# Designing a minibinder against an HPt domain

A helical surface that mixes greasy side chains with charged and polar ones poses an awkward problem. A binder has to shield the nonpolar groups from water while offering new partners to any polar groups it buries. The histidine-containing phosphotransfer (HPt) domain-containing protein from Mucilaginibacter presents such a surface.

Target sequence: MSYSKPYNLAMIYAISDNNQEFFEQLISVFADTISKDNELLKETAVKGDWREVGQLAHKMKSSIGHFQVDVLKDTILQLEHYQNSSPDELNAHVRELDRVINDVLVNLKAEFPEIFNQ

Starting minibinder, 93 residues long: SDLIEMIAKLLAAALISKDPEKRLFALEFILDSFLGEDEKKEAAKALEIVFENANESKEEILRKVRKELKGASEKVRRLVLSALKELFKLREQ

Modelled complex:
Amino acid sequence: MSYSKPYNLAMIYAISDNNQEFFEQLISVFADTISKDNELLKETAVKGDWREVGQLAHKMKSSIGHFQVDVLKDTILQLEHYQNSSPDELNAHVRELDRVINDVLVNLKAEFPEIFNQ
Amino acid sequence: SDLIEMIAKLLAAALISKDPEKRLFALEFILDSFLGEDEKKEAAKALEIVFENANESKEEILRKVRKELKGASEKVRRLVLSALKELFKLREQ
Repeated sequence: MSYSKPYNLAMIYAISDNNQEFFEQLISVFADTISKDNELLKETAVKGDWREVGQLAHKMKSSIGHFQVDVLKDTILQLEHYQNSSPDELNAHVRELDRVINDVLVNLKAEFPEIFNQ
Repeated sequence: SDLIEMIAKLLAAALISKDPEKRLFALEFILDSFLGEDEKKEAAKALEIVFENANESKEEILRKVRKELKGASEKVRRLVLSALKELFKLREQ
């Protein structure tokens, strides 16, 4: 059985330079920000405002990259460049983004319960 | 309020790092994560003042940073000034 986590924290560990508090704060800020951005992106997609979806996707692309959520690499680019896709295709990308972001959050909470238990 | 304060503490922790490469990478990550492109440029210009004036008093650094931020958005001003306040606390420890 071969499971891989939906992220890779190698870059985050490197930035943290053995500072555990800083590392945990980066995780907490990432989780809070990506969760809020995903919820706003879904709300924006329901309204059909694909230009604003693209701007949100552009913002999210950096942190997704730094946390190496590699499965989302194509999805986030397709949403950023929304003009290249039909609304049906874009909605499918929104659903994939939501699925993977929730998987990321579940895995981070399982790996770092002390960060997320208040 | 809560988010800006949390990000400001992260920026302060990054700014105190003595490894310039790790400092730059962490700053870029943090700014990229929370600011739009224009806001990021505003914040970066203000934070450069800290490095350009490393040997000056905190009062002089704050004066120069406030002057640089007069045209910046309220979000950027709050973030940068809070980060500097946290940085100076860390340096005094």

All structures and binding effects here are computed predictions, not experimental measurements. Each step edits the template, meaning the best binder so far. The first template is the starting design, which cannot be placed reliably on the target.

Step 1. Problem: What does E to D at position 28 do? Solution: It brings a large predicted gain, and the variant becomes the template. The binder now has a defined pose, yet its D28, on the second helix, makes no consistent contact with the target. The edit keeps the charge and shortens the side chain by one carbon, and the contacts do not explain why that helps.

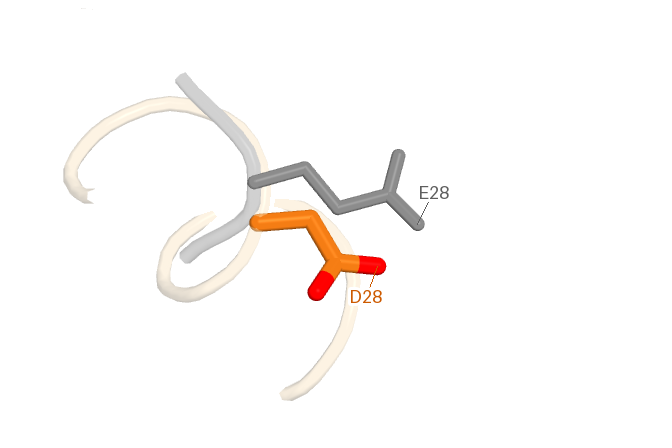
E to D at position 28, with the old side chain gray and the new one orange; target residues, blue in close-ups, are too distant to appear here. The close-ups each come from a single predicted structure, whose polar contacts are dashed; a bond that most other predictions lack is treated as absent in the text.

Step 2. Problem: How does S to V at position 17 fare? Solution: Predicted binding is greatly reduced, so the template stays. The loop serine has no lasting target contact, and valine only grazes target I15. Elsewhere, binder F25 gains target M11 and H66, but binder S33 loses its hydrogen bond to that histidine and binder F34 leaves target L26. The cost may lie in this rearrangement.

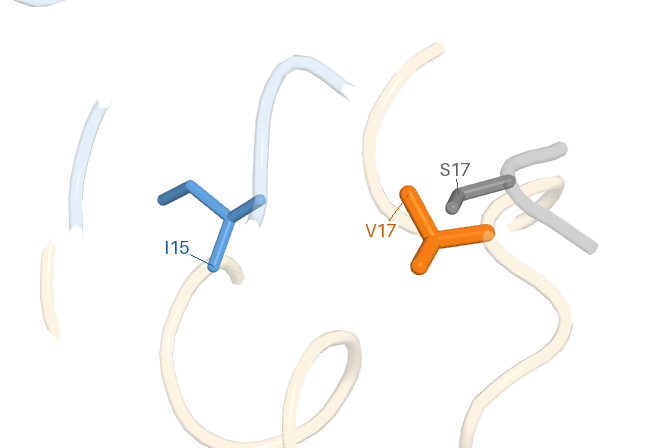
S to V at position 17 near target I15, with the old binder laid onto the new pose.

Step 3. Problem: What follows from L to A at position 10? Solution: The modelled interface deteriorates sharply, and the edit is dropped. From the first helix, leucine rests against target F22, Q25, L26 and V29, a patch that alanine hardly reaches. Removing this nonpolar cover with nothing to compensate probably accounts for the loss.

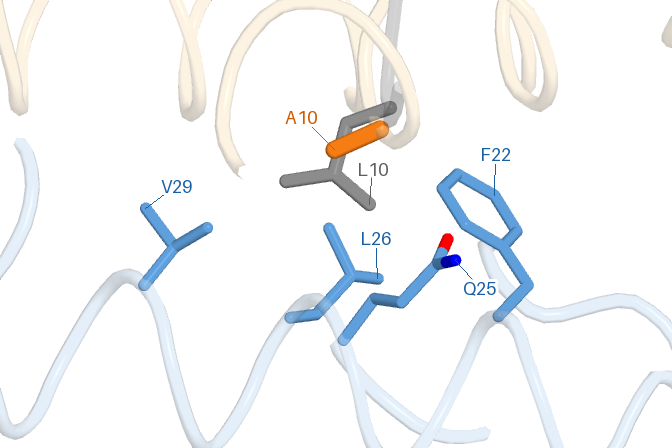
L to A at position 10, with target F22, Q25, L26 and V29.

Step 4. Problem: What about A to V at position 13, F to Y at position 25 and L to D at position 35 together? Solution: The variant is inferior by the score and is set aside. Binder Y25 keeps target I15, adds M11, I12 and H66, and hydrogen-bonds to the H66 backbone. However, binder V13 only brushes target F22, where alanine sits snugly, and binder D35 stays at the fringe of target K59. The pose shifts, breaking the salt bridge from binder K22 to target D17. No single edit can be blamed.

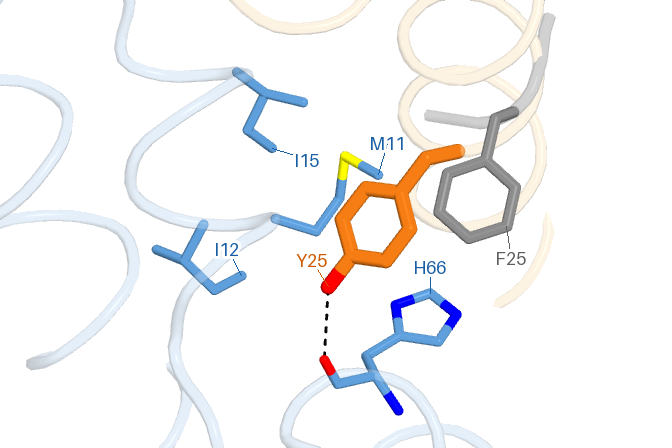
F to Y at position 25 with target M11, I12, I15 and H66, the old binder overlaid on the new pose.

Step 5. Problem: Does L to T at position 3 make a difference? Solution: Predicted binding is improved, giving a new template. Leucine, near the start of the first helix, lies against the charged target D32, whereas threonine hydrogen-bonds to target D32 and K36. A hydroxyl seems better suited to this polar edge. The binder's own D32 also gains hydrogen bonds to target S62 and H66.

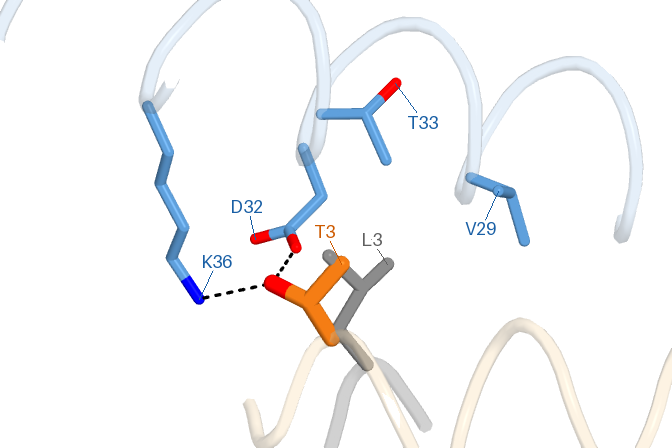
L to T at position 3, with target V29, D32, T33 and K36.

Step 6. Problem: What happens with K to L at position 22? Solution: A large predicted loss follows, and lysine is retained. On the second helix, binder K22 forms a salt bridge with target D17. Leucine cannot pair with that carboxylate, a plausible reason why the variant has no reliable placement.

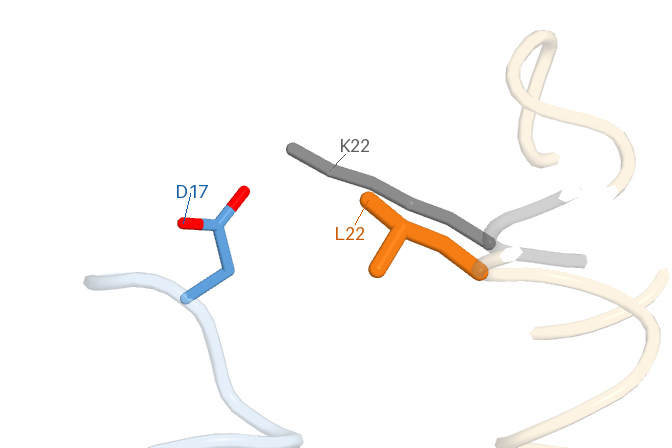
K to L at position 22 beside target D17, with the variant laid onto the earlier pose.

Step 7. Problem: How do S to H at position 1 and L to F at position 10 combine? Solution: The pair is far inferior by the score and is discarded. Binder S1 only skims target K36, while binder L10 fits against the patch around target F22 and L26. The pose becomes uncertain, perhaps because a rigid ring crowds that patch, though the edits are not separated.

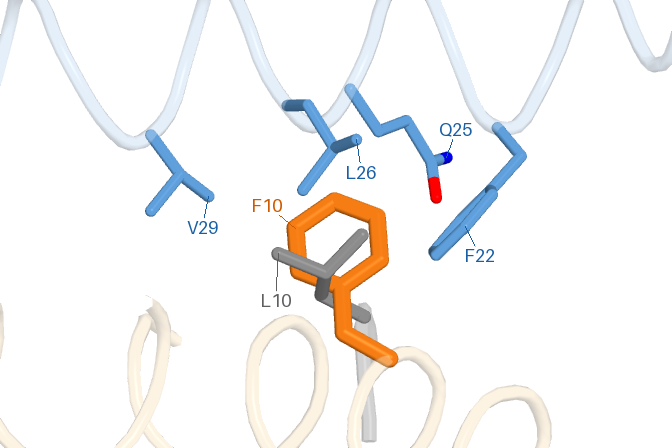
L to F at position 10, facing target F22, Q25, L26 and V29.

Step 8. Problem: What does L to D at position 35 do alone? Solution: Predicted binding falls steeply, leaving the template as it is. Either loop residue makes only glancing contact with target K59, and no salt bridge to it appears. The pose shifts, parting binder M6, K22 and A26 from target V29, D17 and I15, respectively. The local contacts do not explain the shift.

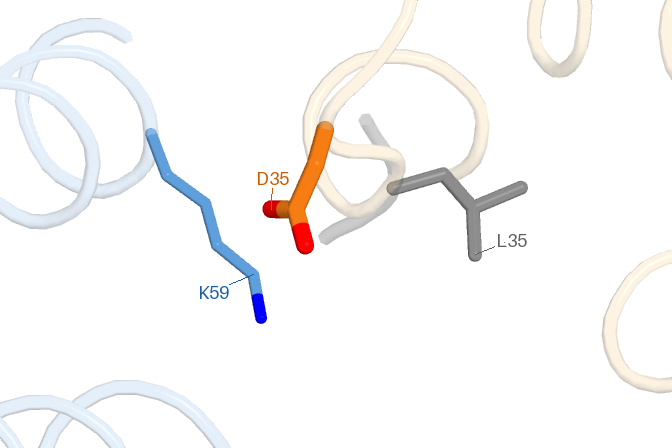
L to D at position 35 near target K59, with the old binder superimposed on the new pose.

Step 9. Problem: What comes of L to M at position 10 with A to S at position 14? Solution: The modelled interface deteriorates badly, and neither edit is kept. Binder L10 lies against target F22 and its neighbours, and binder A14 just reaches the same ring. The variant has no dependable pose. Greater flexibility at 10 or a hydroxyl beside a nonpolar surface at 14 could be responsible.

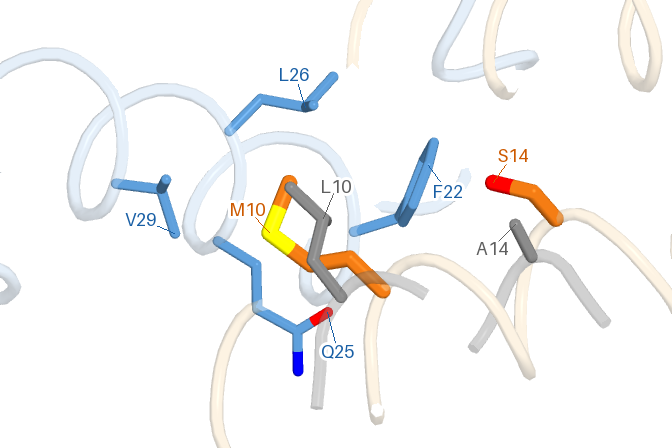
L to M at position 10 and A to S at position 14, with target F22, Q25, L26 and V29.

Step 10. Problem: Where do L to V at position 10, D to L at position 32 and S to L at position 33 lead? Solution: They produce a large predicted loss, and the template stands. Binder D32 hydrogen-bonds to target S62 and H66, and binder S33 to the same histidine. Leucine side chains cannot make such bonds, and valine has less reach toward the target's F22 patch. Any of these edits might explain why the pose is no longer defined.

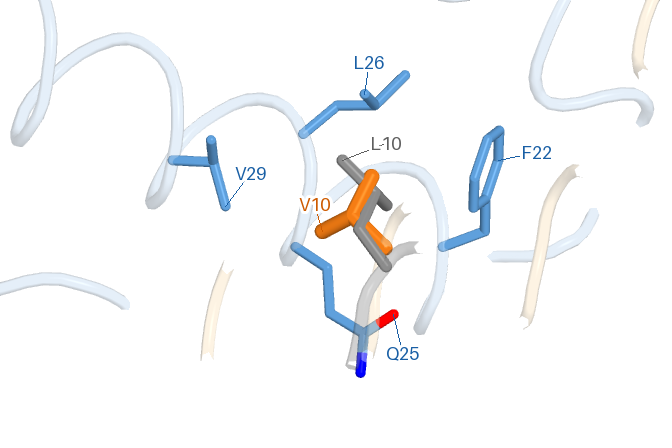
L to V at position 10, beside target F22, Q25, L26 and V29.

Step 11. Problem: What is the effect of K to A at position 9 with F to T at position 25? Solution: The variant is superior by the score, and both edits carry forward. Binder position 9 still only grazes target Q25, and binder T25 meets target I15 as phenylalanine does, so that contact needs no ring. Binder A26 moves from target I15 to F22. These small differences neither explain the gain clearly nor assign it to one edit.

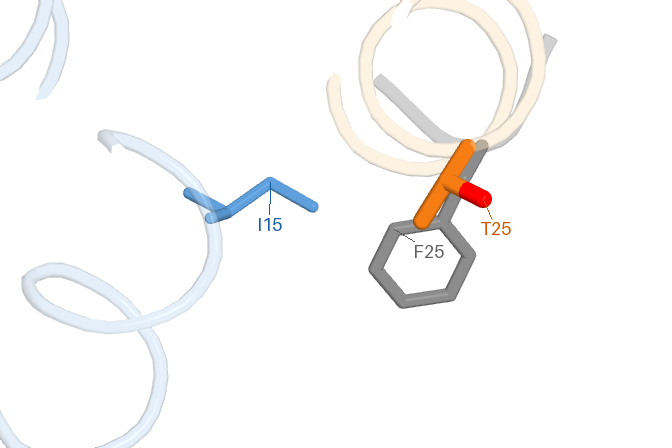
F to T at position 25, with target I15.

Step 12. Problem: How does the design respond to T to L at position 3 and A to M at position 14? Solution: Predicted binding is greatly reduced, and both edits are dropped. Leucine gives up the threonine's hydrogen bonds to target D32 and K36, and methionine adds bulk beside target F22. No trustworthy pose remains. Since earlier designs dock with L3, crowding at 14 is a reasonable but unproven suspect.

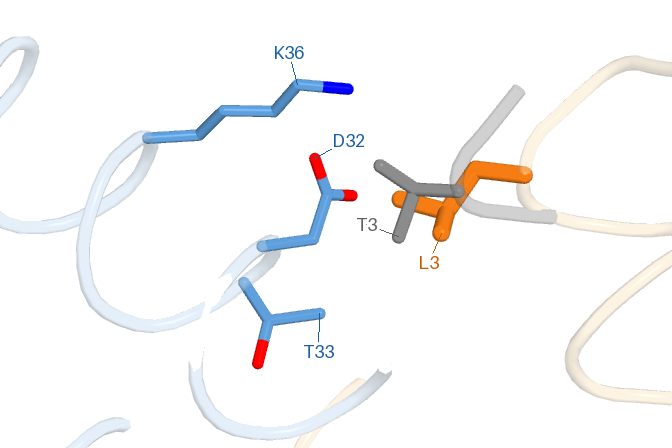
T to L at position 3, with target D32, T33 and K36.

Step 13. Problem: What does M to K at position 6 bring? Solution: Predicted binding is essentially unchanged, and the template keeps methionine. On the first helix, methionine lies across target S28, V29 and D32. Lysine still leans on the latter two, adding a hydrogen bond to target S28 and a salt bridge to target D32. Binder T3 loses its bond to that aspartate, so gains and losses may cancel.

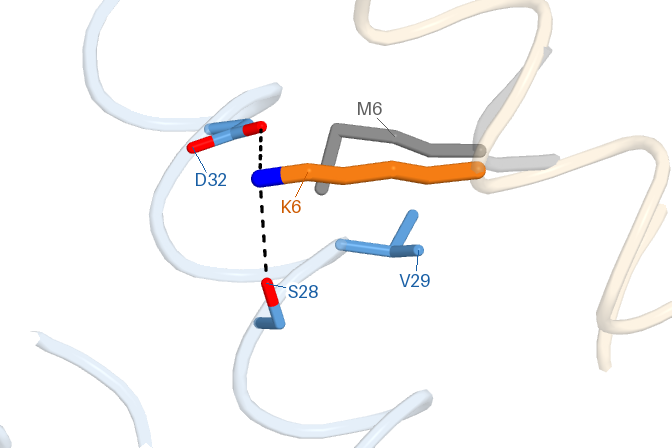
M to K at position 6, with target S28, V29 and D32.

Step 14. Problem: How does L to F at position 35 fare? Solution: The modelled interface deteriorates, so leucine stays. Like leucine, the ring scarcely reaches target K59. Binder I7 gains target V29 while binder A26 loses target F22, an exchange that leaves the cause unclear.

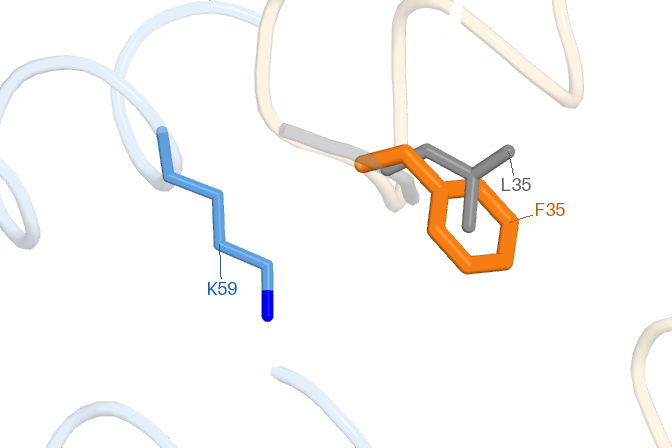
L to F at position 35, near target K59.

Step 15. Problem: What follows from K to Y at position 22? Solution: The variant is far inferior by the score and is not adopted. Lysine both lies against target D17 and pairs with its charge, whereas the tyrosine variant finds no convincing pose. With leucine faring similarly, the positive charge probably matters.

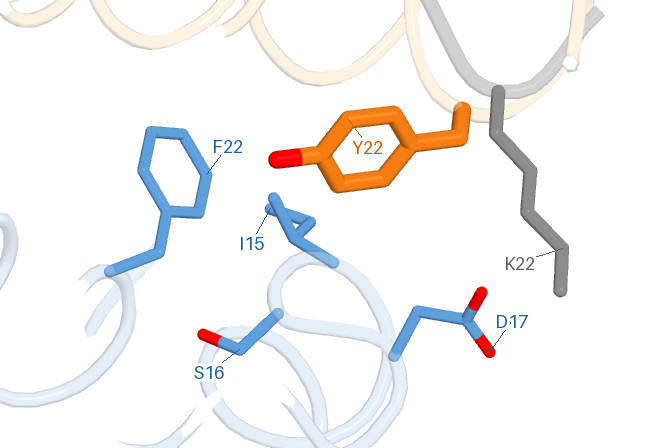
K to Y at position 22, with target I15, S16, D17 and F22.

Step 16. Problem: What about S to H at position 33 with F to I at position 34? Solution: The predicted loss is large, and the template holds. At the end of the second helix, binder S33 hydrogen-bonds to target H66, and binder F34 covers target L26, V29, F30 and T33. The variant's placement is uncertain. Histidine may be too bulky, isoleucine may cover too little, or both.

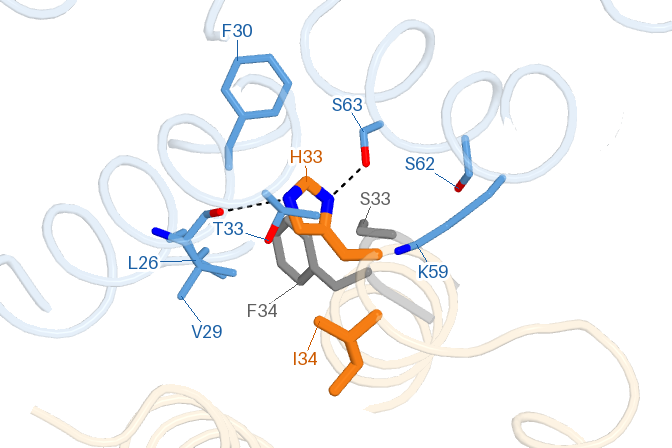
S to H at position 33 and F to I at position 34, with target L26, V29, F30, T33, K59, S62 and S63.

Step 17. Problem: How do F to S at position 29 and L to R at position 35 combine? Solution: Predicted binding drops sharply, and neither edit survives. From the second helix, binder F29 spans target I12, I15, L26 and H66, while binder L35 is marginal to target K59. Losing the ring could explain the lack of a settled pose, but arginine may contribute, since other replacements at 35 also fare poorly.

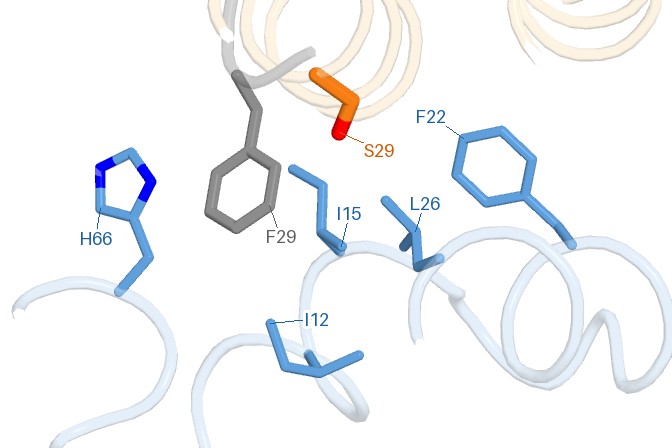
F to S at position 29 with target I12, I15, F22, L26 and H66, the variant overlaid on the earlier pose.

Step 18. Problem: What happens with L to A at position 10, A to N at position 13 and S to V at position 17? Solution: The modelled interface improves, and all three edits enter the template. Binder A10 gives up most of leucine's contact with the target's F22 patch. Binder N13, however, stays against that ring and adds a hydrogen bond to target Q25, while binder V17 settles on target D17 and F22, where serine has no steady contact. The edits at 10 and 17 each bring a large predicted loss alone on an earlier template. Here the three may share the work of covering the patch, although the intervening edits could also matter.

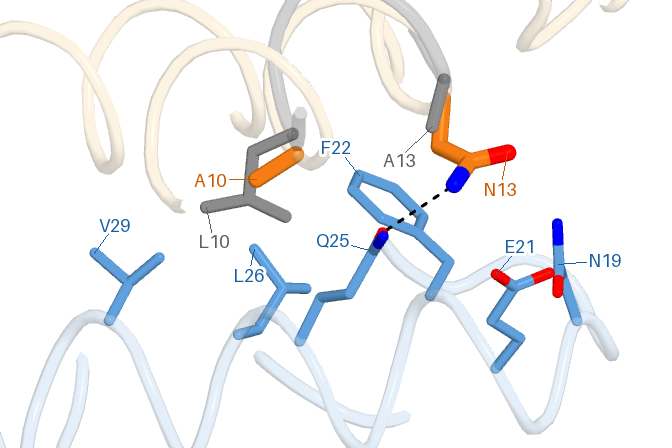
L to A at position 10 and A to N at position 13, with target N19, E21, F22, Q25, L26 and V29.

This template is the best design overall, far superior to the start by the score, with a confidently predicted interface. Its new residues are T3, A9, A10, N13, V17, T25 and D28.

Final sequence: SDTIEMIAAALANALIVKDPEKRLTALDFILDSFLGEDEKKEAAKALEIVFENANESKEEILRKVRKELKGASEKVRRLVLSALKELFKLREQ

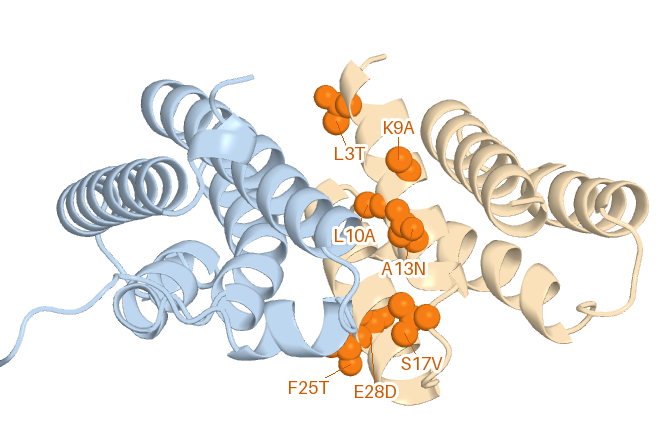
The final complex, with the target pale blue, the binder pale orange and side chains that differ from the start as orange spheres.

The predictions favor a binder that covers the target's nonpolar centre at I15, F22, L26 and V29 with two helices. On the binder's second helix, that means an aromatic F29 supported by A26 and I30, with threonine sufficient at 25. On the first helix and its adjoining loop, it means M6, I7 and a small A14, plus either leucine at 10 or the combination of A10, N13 and V17. Lysine serves about as well as methionine at 6.

Around that centre, the predictions favor polar partners: binder T3 for target K36, a positive K22 for target D17, and binder D32 and S33 for the target's S62, S63 and H66 region. They also favor binder D28 and L35, for reasons the contacts leave open. They disfavor replacing the binder's lysine at 22 with leucine or tyrosine, and shrinking position 10 without compensation. With less certainty, because those edits come in groups, they also argue against bulky side chains at binder positions 14 and 33, a nonpolar one at 32, and removing the rings at 29 and 34.